# Binder notes: a nanobody on the helical face of FliT

## The surface being covered

The binder sits on two helical stretches of its target and the short loop between them. This surface is mixed: greasy side chains lie close to acidic and basic ones, so a good neighbour at one point can be a poor one a few residues away. The target is the flagellar protein FliT from Natronospira, and the chain used may be only one domain of it. The binder is a nanobody, a single antibody domain that reaches its target mostly through three loops, CDR1, CDR2 and CDR3. The structures and binding effects described here are all computed predictions; none was measured.

Target sequence: MAAVFEQEWLERLPLPRRALLERVAELQTEIAEAAAGGDWVRTSELERQRAGKLHQLYRNLDSLSGEEGEALAEVTRRLIEEDRALVDRVARERDRLGVELGSLRRGQRAVDAYTRHAEG

Starting binder sequence: EVQLVESGGGTVQPGGSLRLSCEVSGTTYGEFLRGWDRQAPGKQRELVATIIGSGAKNYADSVKGRFAISRDKDKNTVYLEMNNLKPEDTAVYYCDVLSADFWFLSAHRSWGQGTQVTVSS

Co-folded model of the target and the binder:
Amino acid sequence: MAAVFEQEWLERLPLPRRALLERVAELQTEIAEAAAGGDWVRTSELERQRAGKLHQLYRNLDSLSGEEGEALAEVTRRLIEEDRALVDRVARERDRLGVELGSLRRGQRAVDAYTRHAEG
Amino acid sequence: EVQLVESGGGTVQPGGSLRLSCEVSGTTYGEFLRGWDRQAPGKQRELVATIIGSGAKNYADSVKGRFAISRDKDKNTVYLEMNNLKPEDTAVYYCDVLSADFWFLSAHRSWGQGTQVTVSS
Repeated sequence: MAAVFEQEWLERLPLPRRALLERVAELQTEIAEAAAGGDWVRTSELERQRAGKLHQLYRNLDSLSGEEGEALAEVTRRLIEEDRALVDRVARERDRLGVELGSLRRGQRAVDAYTRHAEG
Repeated sequence: EVQLVESGGGTVQPGGSLRLSCEVSGTTYGEFLRGWDRQAPGKQRELVATIIGSGAKNYADSVKGRFAISRDKDKNTVYLEMNNLKPEDTAVYYCDVLSADFWFLSAHRSWGQGTQVTVSS
């Protein structure tokens, strides 16, 4: 978590939002691990949890001070970069397992839902 | 359902300026962020600028001081003012919208076709 986000930005955020960021980072690691293992049901469950934490992270933005808003904007830029890396990793694991086994359409469906849900 | 239409791209000389627009049609319940990504040939997408619901803005280091993001809530439109353009700014620029309905922050940007910006001498 600290290595992903600059400490100075985290310190300016309210504690509840810092806790949510910590959960998001943990979930991102778990998602990558589940995808690497081909556990597409768990991957989908973890992404739902991550989406819920992201939703909570961005609630009530009007209540933030200018300094808190700036910190959140800085963290958000990094979080979006991490999100892209996660999507790319999940897609690569799907392709790797799909090429190796040819017939694992359940895994492809879960990854497609994961990717398509984020698009919609 | 949400649809994104980027416009305002084009070809300019180094040092030139462009203004990109992103119109959003449909309703994004719980929307909390708008932004601009870009992707040059053979490179990964780069997040260029964001604006969150509080009005706070963020920029990639490569564009700070040259680019400015803004939002017109009445027209549901986000702009990217690009000044002092450089050849390395050449890319397809994509608009981003994040709302409570999205699972991944980055995947929603695939809704638009993007707008080409080319900076050449």

Numbering is sequential along each chain, not an antibody scheme. In the starting model, binder residues Leu33 (CDR1) and Leu98 (CDR3) rested against target Ile80. CDR2 ran along the target's Leu61, Gly69, Leu72 and Ala73, with binder Asn58 also hydrogen-bonded to target Glu74. CDR3 reached target Leu54, His55 and Asp83. Binder Arg109 lay near target Arg84, two positive charges facing each other.

Each candidate below changed the template, meaning the best design so far.

## The CDR2 tip and the CDR3 loop

The first candidate carried G53D and Y59V, both in CDR2. For this variant, we'd expect binding to be weaker than the template's. Gly53 had lain loosely beside target Leu61 and Asp62, and Tyr59 had only grazed target Arg77. Neither new side chain could be placed reliably. One possible reason is that Asp53 brought a negative charge near the target's own Asp62, but the two swaps were not separated. The starting design remained the template.

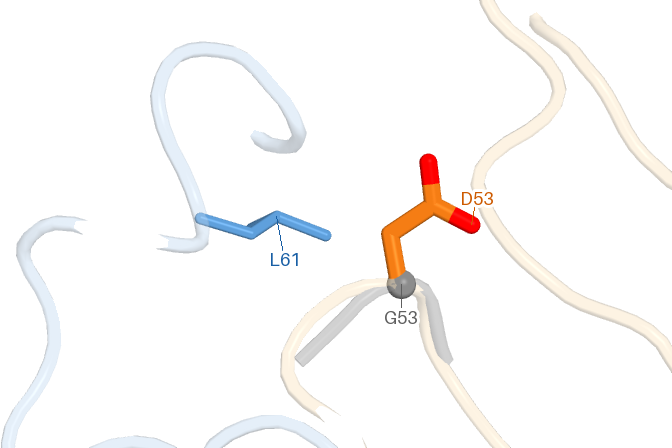
The G53D swap in CDR2 beside target Leu61, with the old side chain in gray, the new one in orange and the target residue in blue. Only one of the repeated predictions is pictured each time, with dashes for its possible hydrogen bonds; the text goes by what most predictions agree on, which may be fewer bonds.

It was through G53P, A100V and F104M that the next candidate was modified, and its predicted affinity for the target fell by a large margin. In the template, Ala100 sat against target His55 and Phe104 against target Asp83, both from CDR3, while Gly53 made only light contact. The model gave no dependable position for the replacements. Proline is far more rigid than glycine and may have strained the CDR2 tip, though any of the three swaps could have contributed. The template was unchanged.

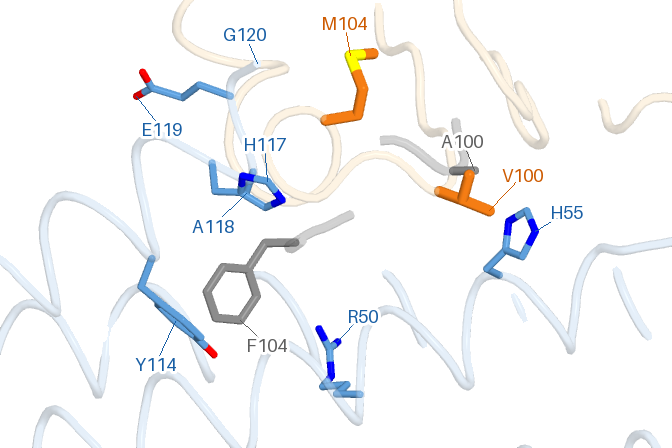
F104M and A100V in CDR3, laid onto the earlier design's pose, near target Arg50, His55, Tyr114 and His117.

Next came L33I, A56F and S106F, one swap in each CDR. With all three in place, binding was expected to increase relative to the template. Residue 33 moved from target Ile80 to Tyr58 and Thr76. Residue 56, which had touched only Gly69, now reached Leu64 as well. Residue 106 went from a faint contact with Val87 to a firm one with Glu47. The whole pose shifted: binder Ile52 gained Tyr58 and Thr76, and Trp103 gained Asp83, while Ser54 lost Leu61 and Ala107 lost Ala118. The larger nonpolar side chain at 56 probably suited Leu64, but the gain belongs to the set. This design became the template.

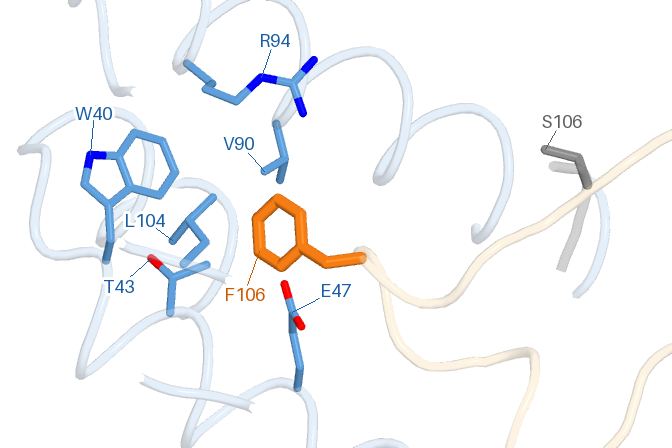
S106F in CDR3, with the old binder laid onto the new pose, near target Glu47, Val90 and Arg94.

## The CDR2 edge and the CDR3 aromatics

The following candidate carried a single CDR2 swap, K57T. According to the prediction, it made the binder no better or worse at holding the target. Lys57 had brushed target Ala73, and Thr57 did the same. The pose moved, costing Ile52 its contact with Tyr58 and Trp103 its contact with Asp83. With so little touching the target at 57, the side chain there probably matters little. The swap was not carried forward.

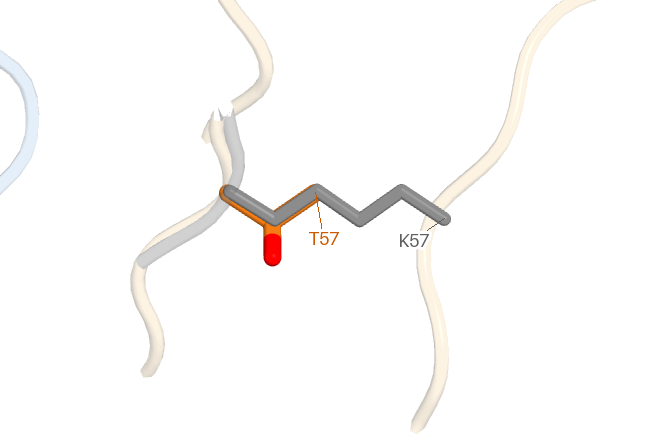
K57T in CDR2, where no target residue lies close enough to be drawn.

L98F and W103G were then tried together in CDR3. For this variant, we'd expect binding to be stronger than the template's. Phe98 kept its predecessor's place against target Ile80. Trp103 had covered Leu54, Leu79, Ile80 and Asp83, whereas Gly103 made only slight contact with Ala51. As the pose shifted, binder Leu105 exchanged Glu47 for Asp83. A tryptophan's worth of contact was given up, so the contact list does not explain the improvement, and the pair cannot be split. Both swaps entered the template.

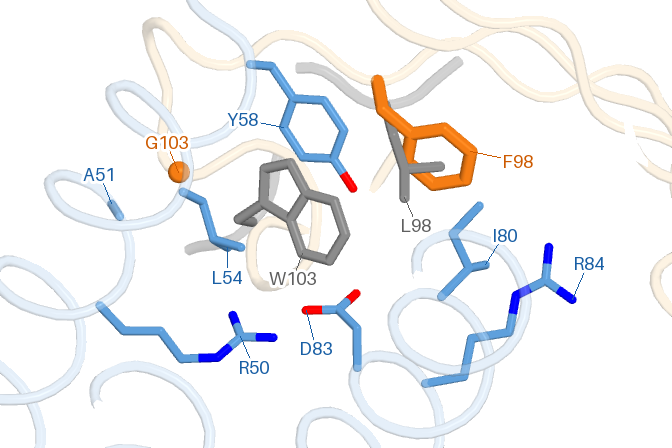
W103G and L98F in CDR3, near target Leu54, Ile80, Asp83 and Arg84.

## CDR2 against Ala73 and Glu74

It was through F56Q, N58L and A100Y that the next candidate was modified, and its predicted affinity fell by a large margin. Phe56 had rested on target Leu64 and Gly69. Asn58 had touched Ala73, Glu74 and Arg77, with a hydrogen bond to Glu74, and Ala100 had met His55. None of the three new side chains had a trustworthy position. Tyrosine is much larger than alanine and may have crowded the CDR3 contact, but the share of each swap is unknown. The template stood.

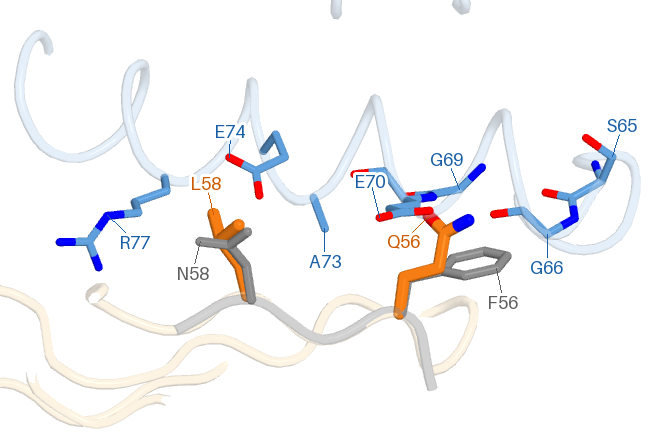
F56Q and N58L in CDR2, laid onto the earlier design's pose, near target Gly69, Ala73, Glu74 and Arg77.

N58A was then tried alone. With this swap, binding was expected to increase relative to the template. Ala58 still touched Ala73, Glu74 and Arg77 but lost the hydrogen bond to Glu74. Around it, binder Lys64 formed a salt bridge with Glu74, Thr50 came against Arg77, and Phe106 came against Asp83. The smaller side chain may have left Glu74 free to pair with Lys64, an opposite charge. Because nothing else changed, the predicted gain can be credited to this swap, which joined the template.

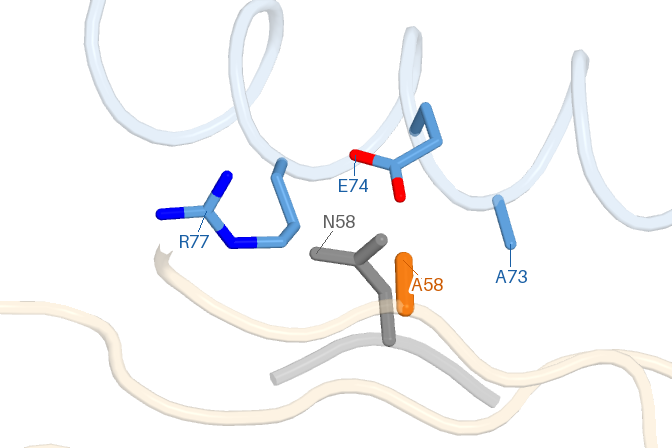
N58A in CDR2, facing target Ala73, Glu74 and Arg77.

## Around Ile80, Asp83 and Arg84

Y59L in CDR2 was paired with D96W in CDR3. According to the prediction, the two swaps made the binder worse at holding the target. Asp96 had formed a salt bridge with target Arg84; Trp96 lay against Ile80 instead. Residue 59 kept a light touch on Arg77 but lost the one on Glu74, and the backbone hydrogen bond from binder Leu47 to Arg77 disappeared. Losing a negative charge opposite Arg84 is a likely cause, though Y59L was not tested separately. The template was kept.

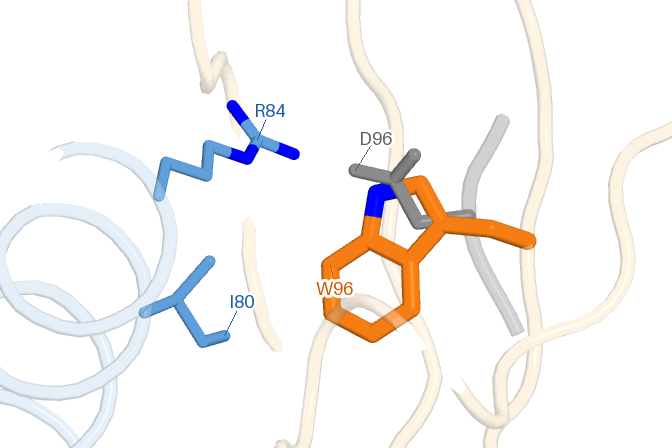
D96W in CDR3, near target Ile80 and Arg84.

F56Q returned, this time by itself. For this variant, we'd expect binding to be on par with the template's. Gln56 stayed on Gly69 but exchanged Leu64 for Glu70. Binder Ser54 gained Leu61, and Phe104 gained Tyr58 and Leu79. Against that, Lys64 lost its salt bridge with Glu74, and Phe106 lost both its packing and its backbone hydrogen bond to Asp83. The gains and losses may roughly have cancelled, and a polar side chain at 56 appears tolerable. Phe56 stayed in the template.

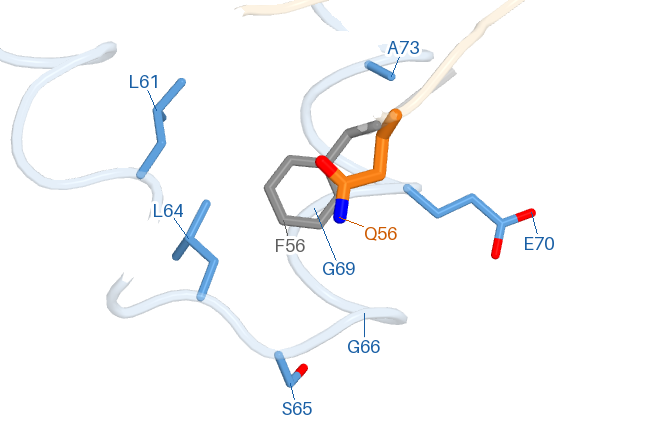
F56Q in CDR2, near target Leu64, Gly69 and Glu70.

It was through F98R that the next candidate was modified, and its predicted affinity for the target held steady. Arg98 still lay on Ile80 and added a salt bridge with Asp83, but it also sat close to Arg84, a like charge. Elsewhere, binder Glu31 gained Leu61 and Phe106 lost its backbone hydrogen bond to Asp83. Attraction to one neighbour was probably offset by repulsion from the other. The template kept Phe98.

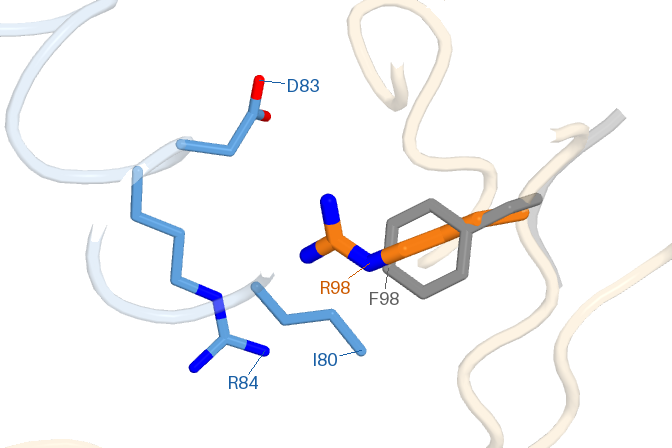
F98R in CDR3, between target Ile80, Asp83 and Arg84.

## CDR1 and CDR2 across Tyr58, Leu72 and Arg77

I33V in CDR1 was combined with T50G in CDR2. With both in place, binding was expected to decrease relative to the template. Ile33 had touched target Tyr58 and Thr76, and Val33 kept only Thr76. Thr50 had rested on Arg77, and Gly50 held nothing steadily. Both swaps trimmed side chains that were in contact, and the lost surface is a plausible reason, with the division between them unknown. Neither was adopted.

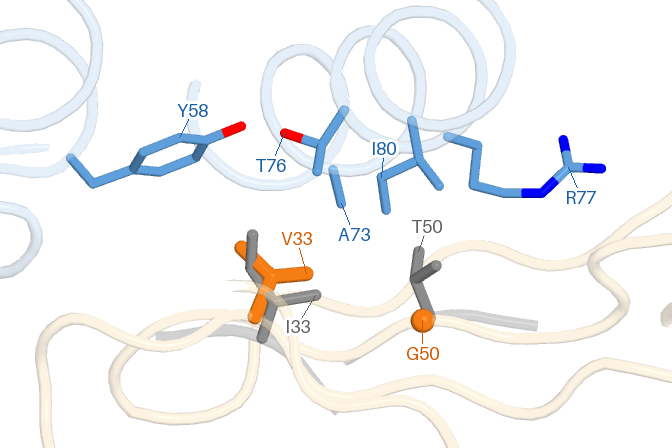
I33V and T50G, near target Tyr58, Thr76 and Arg77.

The next candidate joined I52Q and A58R in CDR2 with R109W in CDR3. According to the prediction, they made the binder far worse at holding the target. Ile52 had lain against Leu72 and Ala73, and Ala58 against Ala73, Glu74 and Arg77, while Arg109 had no lasting contact. The new side chains could not be placed with confidence. Polar glutamine may fit poorly beside nonpolar Leu72 and Ala73, but the three effects cannot be separated. The template did not change.

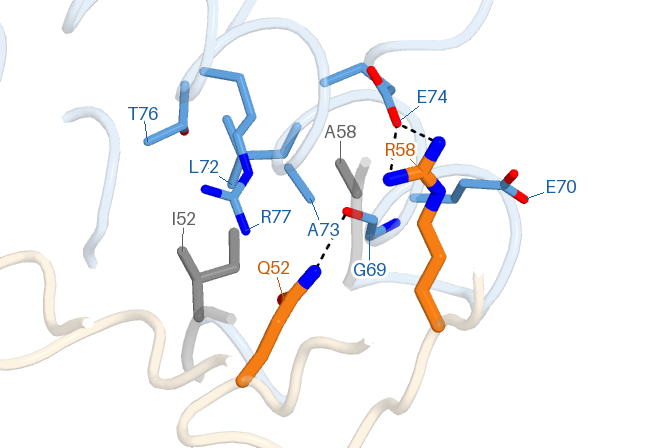
I52Q and A58R in CDR2, near target Leu72, Ala73, Glu74 and Arg77.

A58Y and Y59D, neighbours in CDR2, followed. For this variant, we'd expect binding to be weaker than the template's. Tyr58 held only Arg77, having lost Ala73 and Glu74, and Asp59 found no steady partner. Binder Ala100 gained His55, but Leu47 lost its backbone hydrogen bond to Arg77, Thr50 lost its contact there, and the Lys64 salt bridge with Glu74 was gone. The bulk of tyrosine at 58 may have pushed these neighbours away, with Y59D a possible contributor. The template remained.

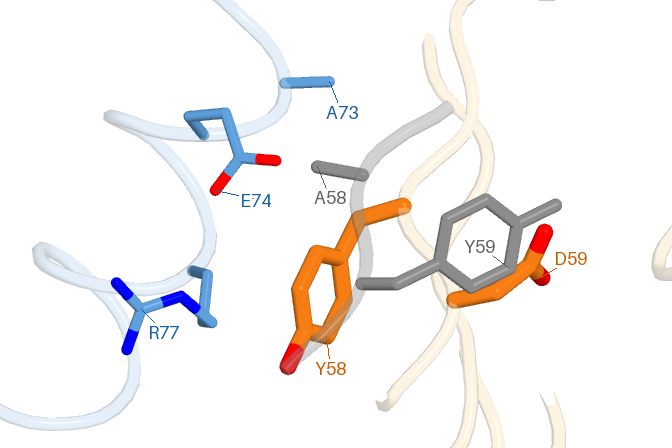
A58Y and Y59D in CDR2, near target Ala73, Glu74 and Arg77.

It was through F32W in CDR1 and I52Y and S54T in CDR2 that the next candidate was modified, and its predicted affinity fell by a large margin. Tyr52 touched Tyr58, Ala73 and Thr76, and its side chain made hydrogen bonds to Thr76 and to the backbone of Leu72. Thr54 gained a faint contact with Leu61 and Asp62. Trp32, however, lost Phe32's light touch on Tyr58, Thr50 lost Arg77, and Phe56 lost Leu64. These modest losses do not account for so large a fall. The template was retained.

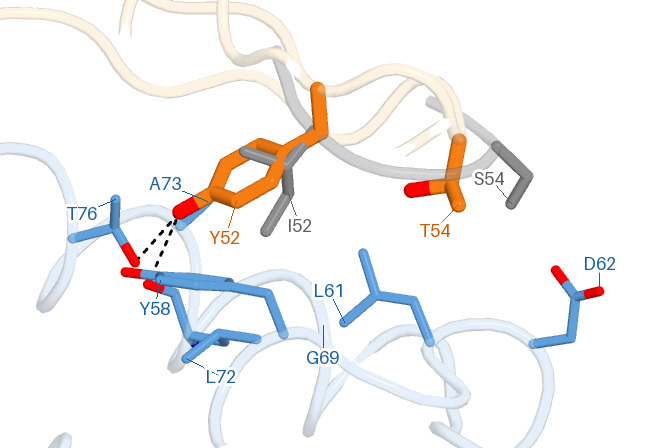
I52Y and S54T in CDR2, near target Tyr58, Leu72, Ala73 and Thr76.

## CDR3 over Ile80

F98Y and F102K were tried together in CDR3. With both in place, binding was expected to stay level with the template. Tyr98 remained on Ile80 and added a hydrogen bond to Arg84. Lys102 kept a slight contact with Ala51 but not the one with His55. Binder Phe104 gained Leu54 and Leu105 gained Glu47, while Phe106 lost its packing and backbone hydrogen bond to Asp83. Tyrosine keeps the aromatic ring, which may be why Ile80 stayed covered. The template was not replaced.

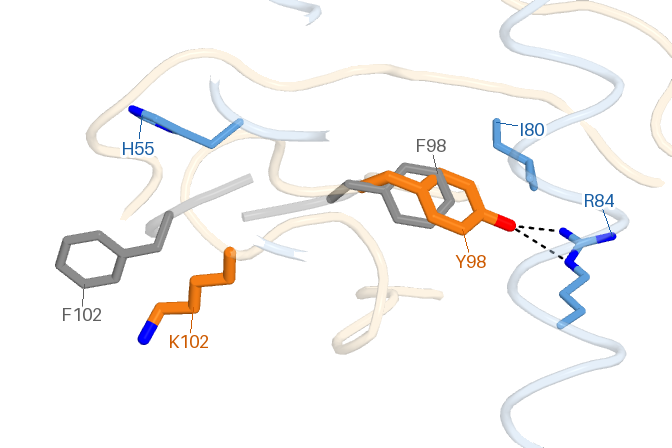
F98Y and F102K in CDR3, near target His55, Ile80 and Arg84.

## The assembled interface

The best design overall was the template reached with N58A. It carries L33I, A56F, N58A, L98F, W103G and S106F, and is predicted to bind far better than the starting design. Its modelled interface deserves moderate confidence.

Final binder sequence: EVQLVESGGGTVQPGGSLRLSCEVSGTTYGEFIRGWDRQAPGKQRELVATIIGSGFKAYADSVKGRFAISRDKDKNTVYLEMNNLKPEDTAVYYCDVFSADFGFLFAHRSWGQGTQVTVSS

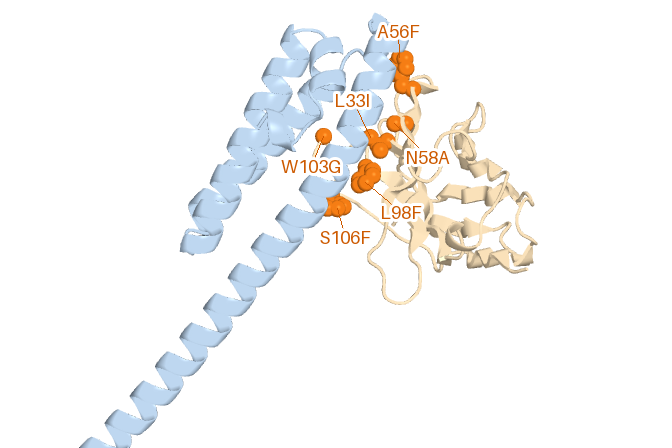
The whole final complex, with the target in pale blue, the binder in pale orange and the side chains that differ from the start as orange spheres.

## What this target wants from a binder

The predictions favor a small side chain at binder position 58, against Ala73, Glu74 and Arg77. Alanine there is the best-supported lesson, since it was tested alone; leucine, arginine and tyrosine all appeared in weaker candidates, though always with other swaps. Nearby, Lys64 can pair with Glu74.

Isoleucine looks suitable at 33, by Tyr58 and Thr76, and at 52, by Leu72 and Ala73. Thr50 adds contact with Arg77. Trimming 33 and 50 together was unfavorable, as were both sets that altered 52. Position 56 accepts phenylalanine or glutamine.

At 98, over Ile80, phenylalanine, arginine and tyrosine were predicted to perform alike, so the ring is not essential. An acidic residue at 96 is favored opposite Arg84, and Asp37 offers that arginine a second salt bridge. Phe106 can work alongside Asp83, while glycine at 103 is acceptable in this setting.

The predictions advise against replacing Gly53 or enlarging Ala100, although neither was tested alone. More broadly, they favor matching size and charge to each neighbour over simply adding contacts: one improvement gave up a tryptophan, and another gave up a hydrogen bond.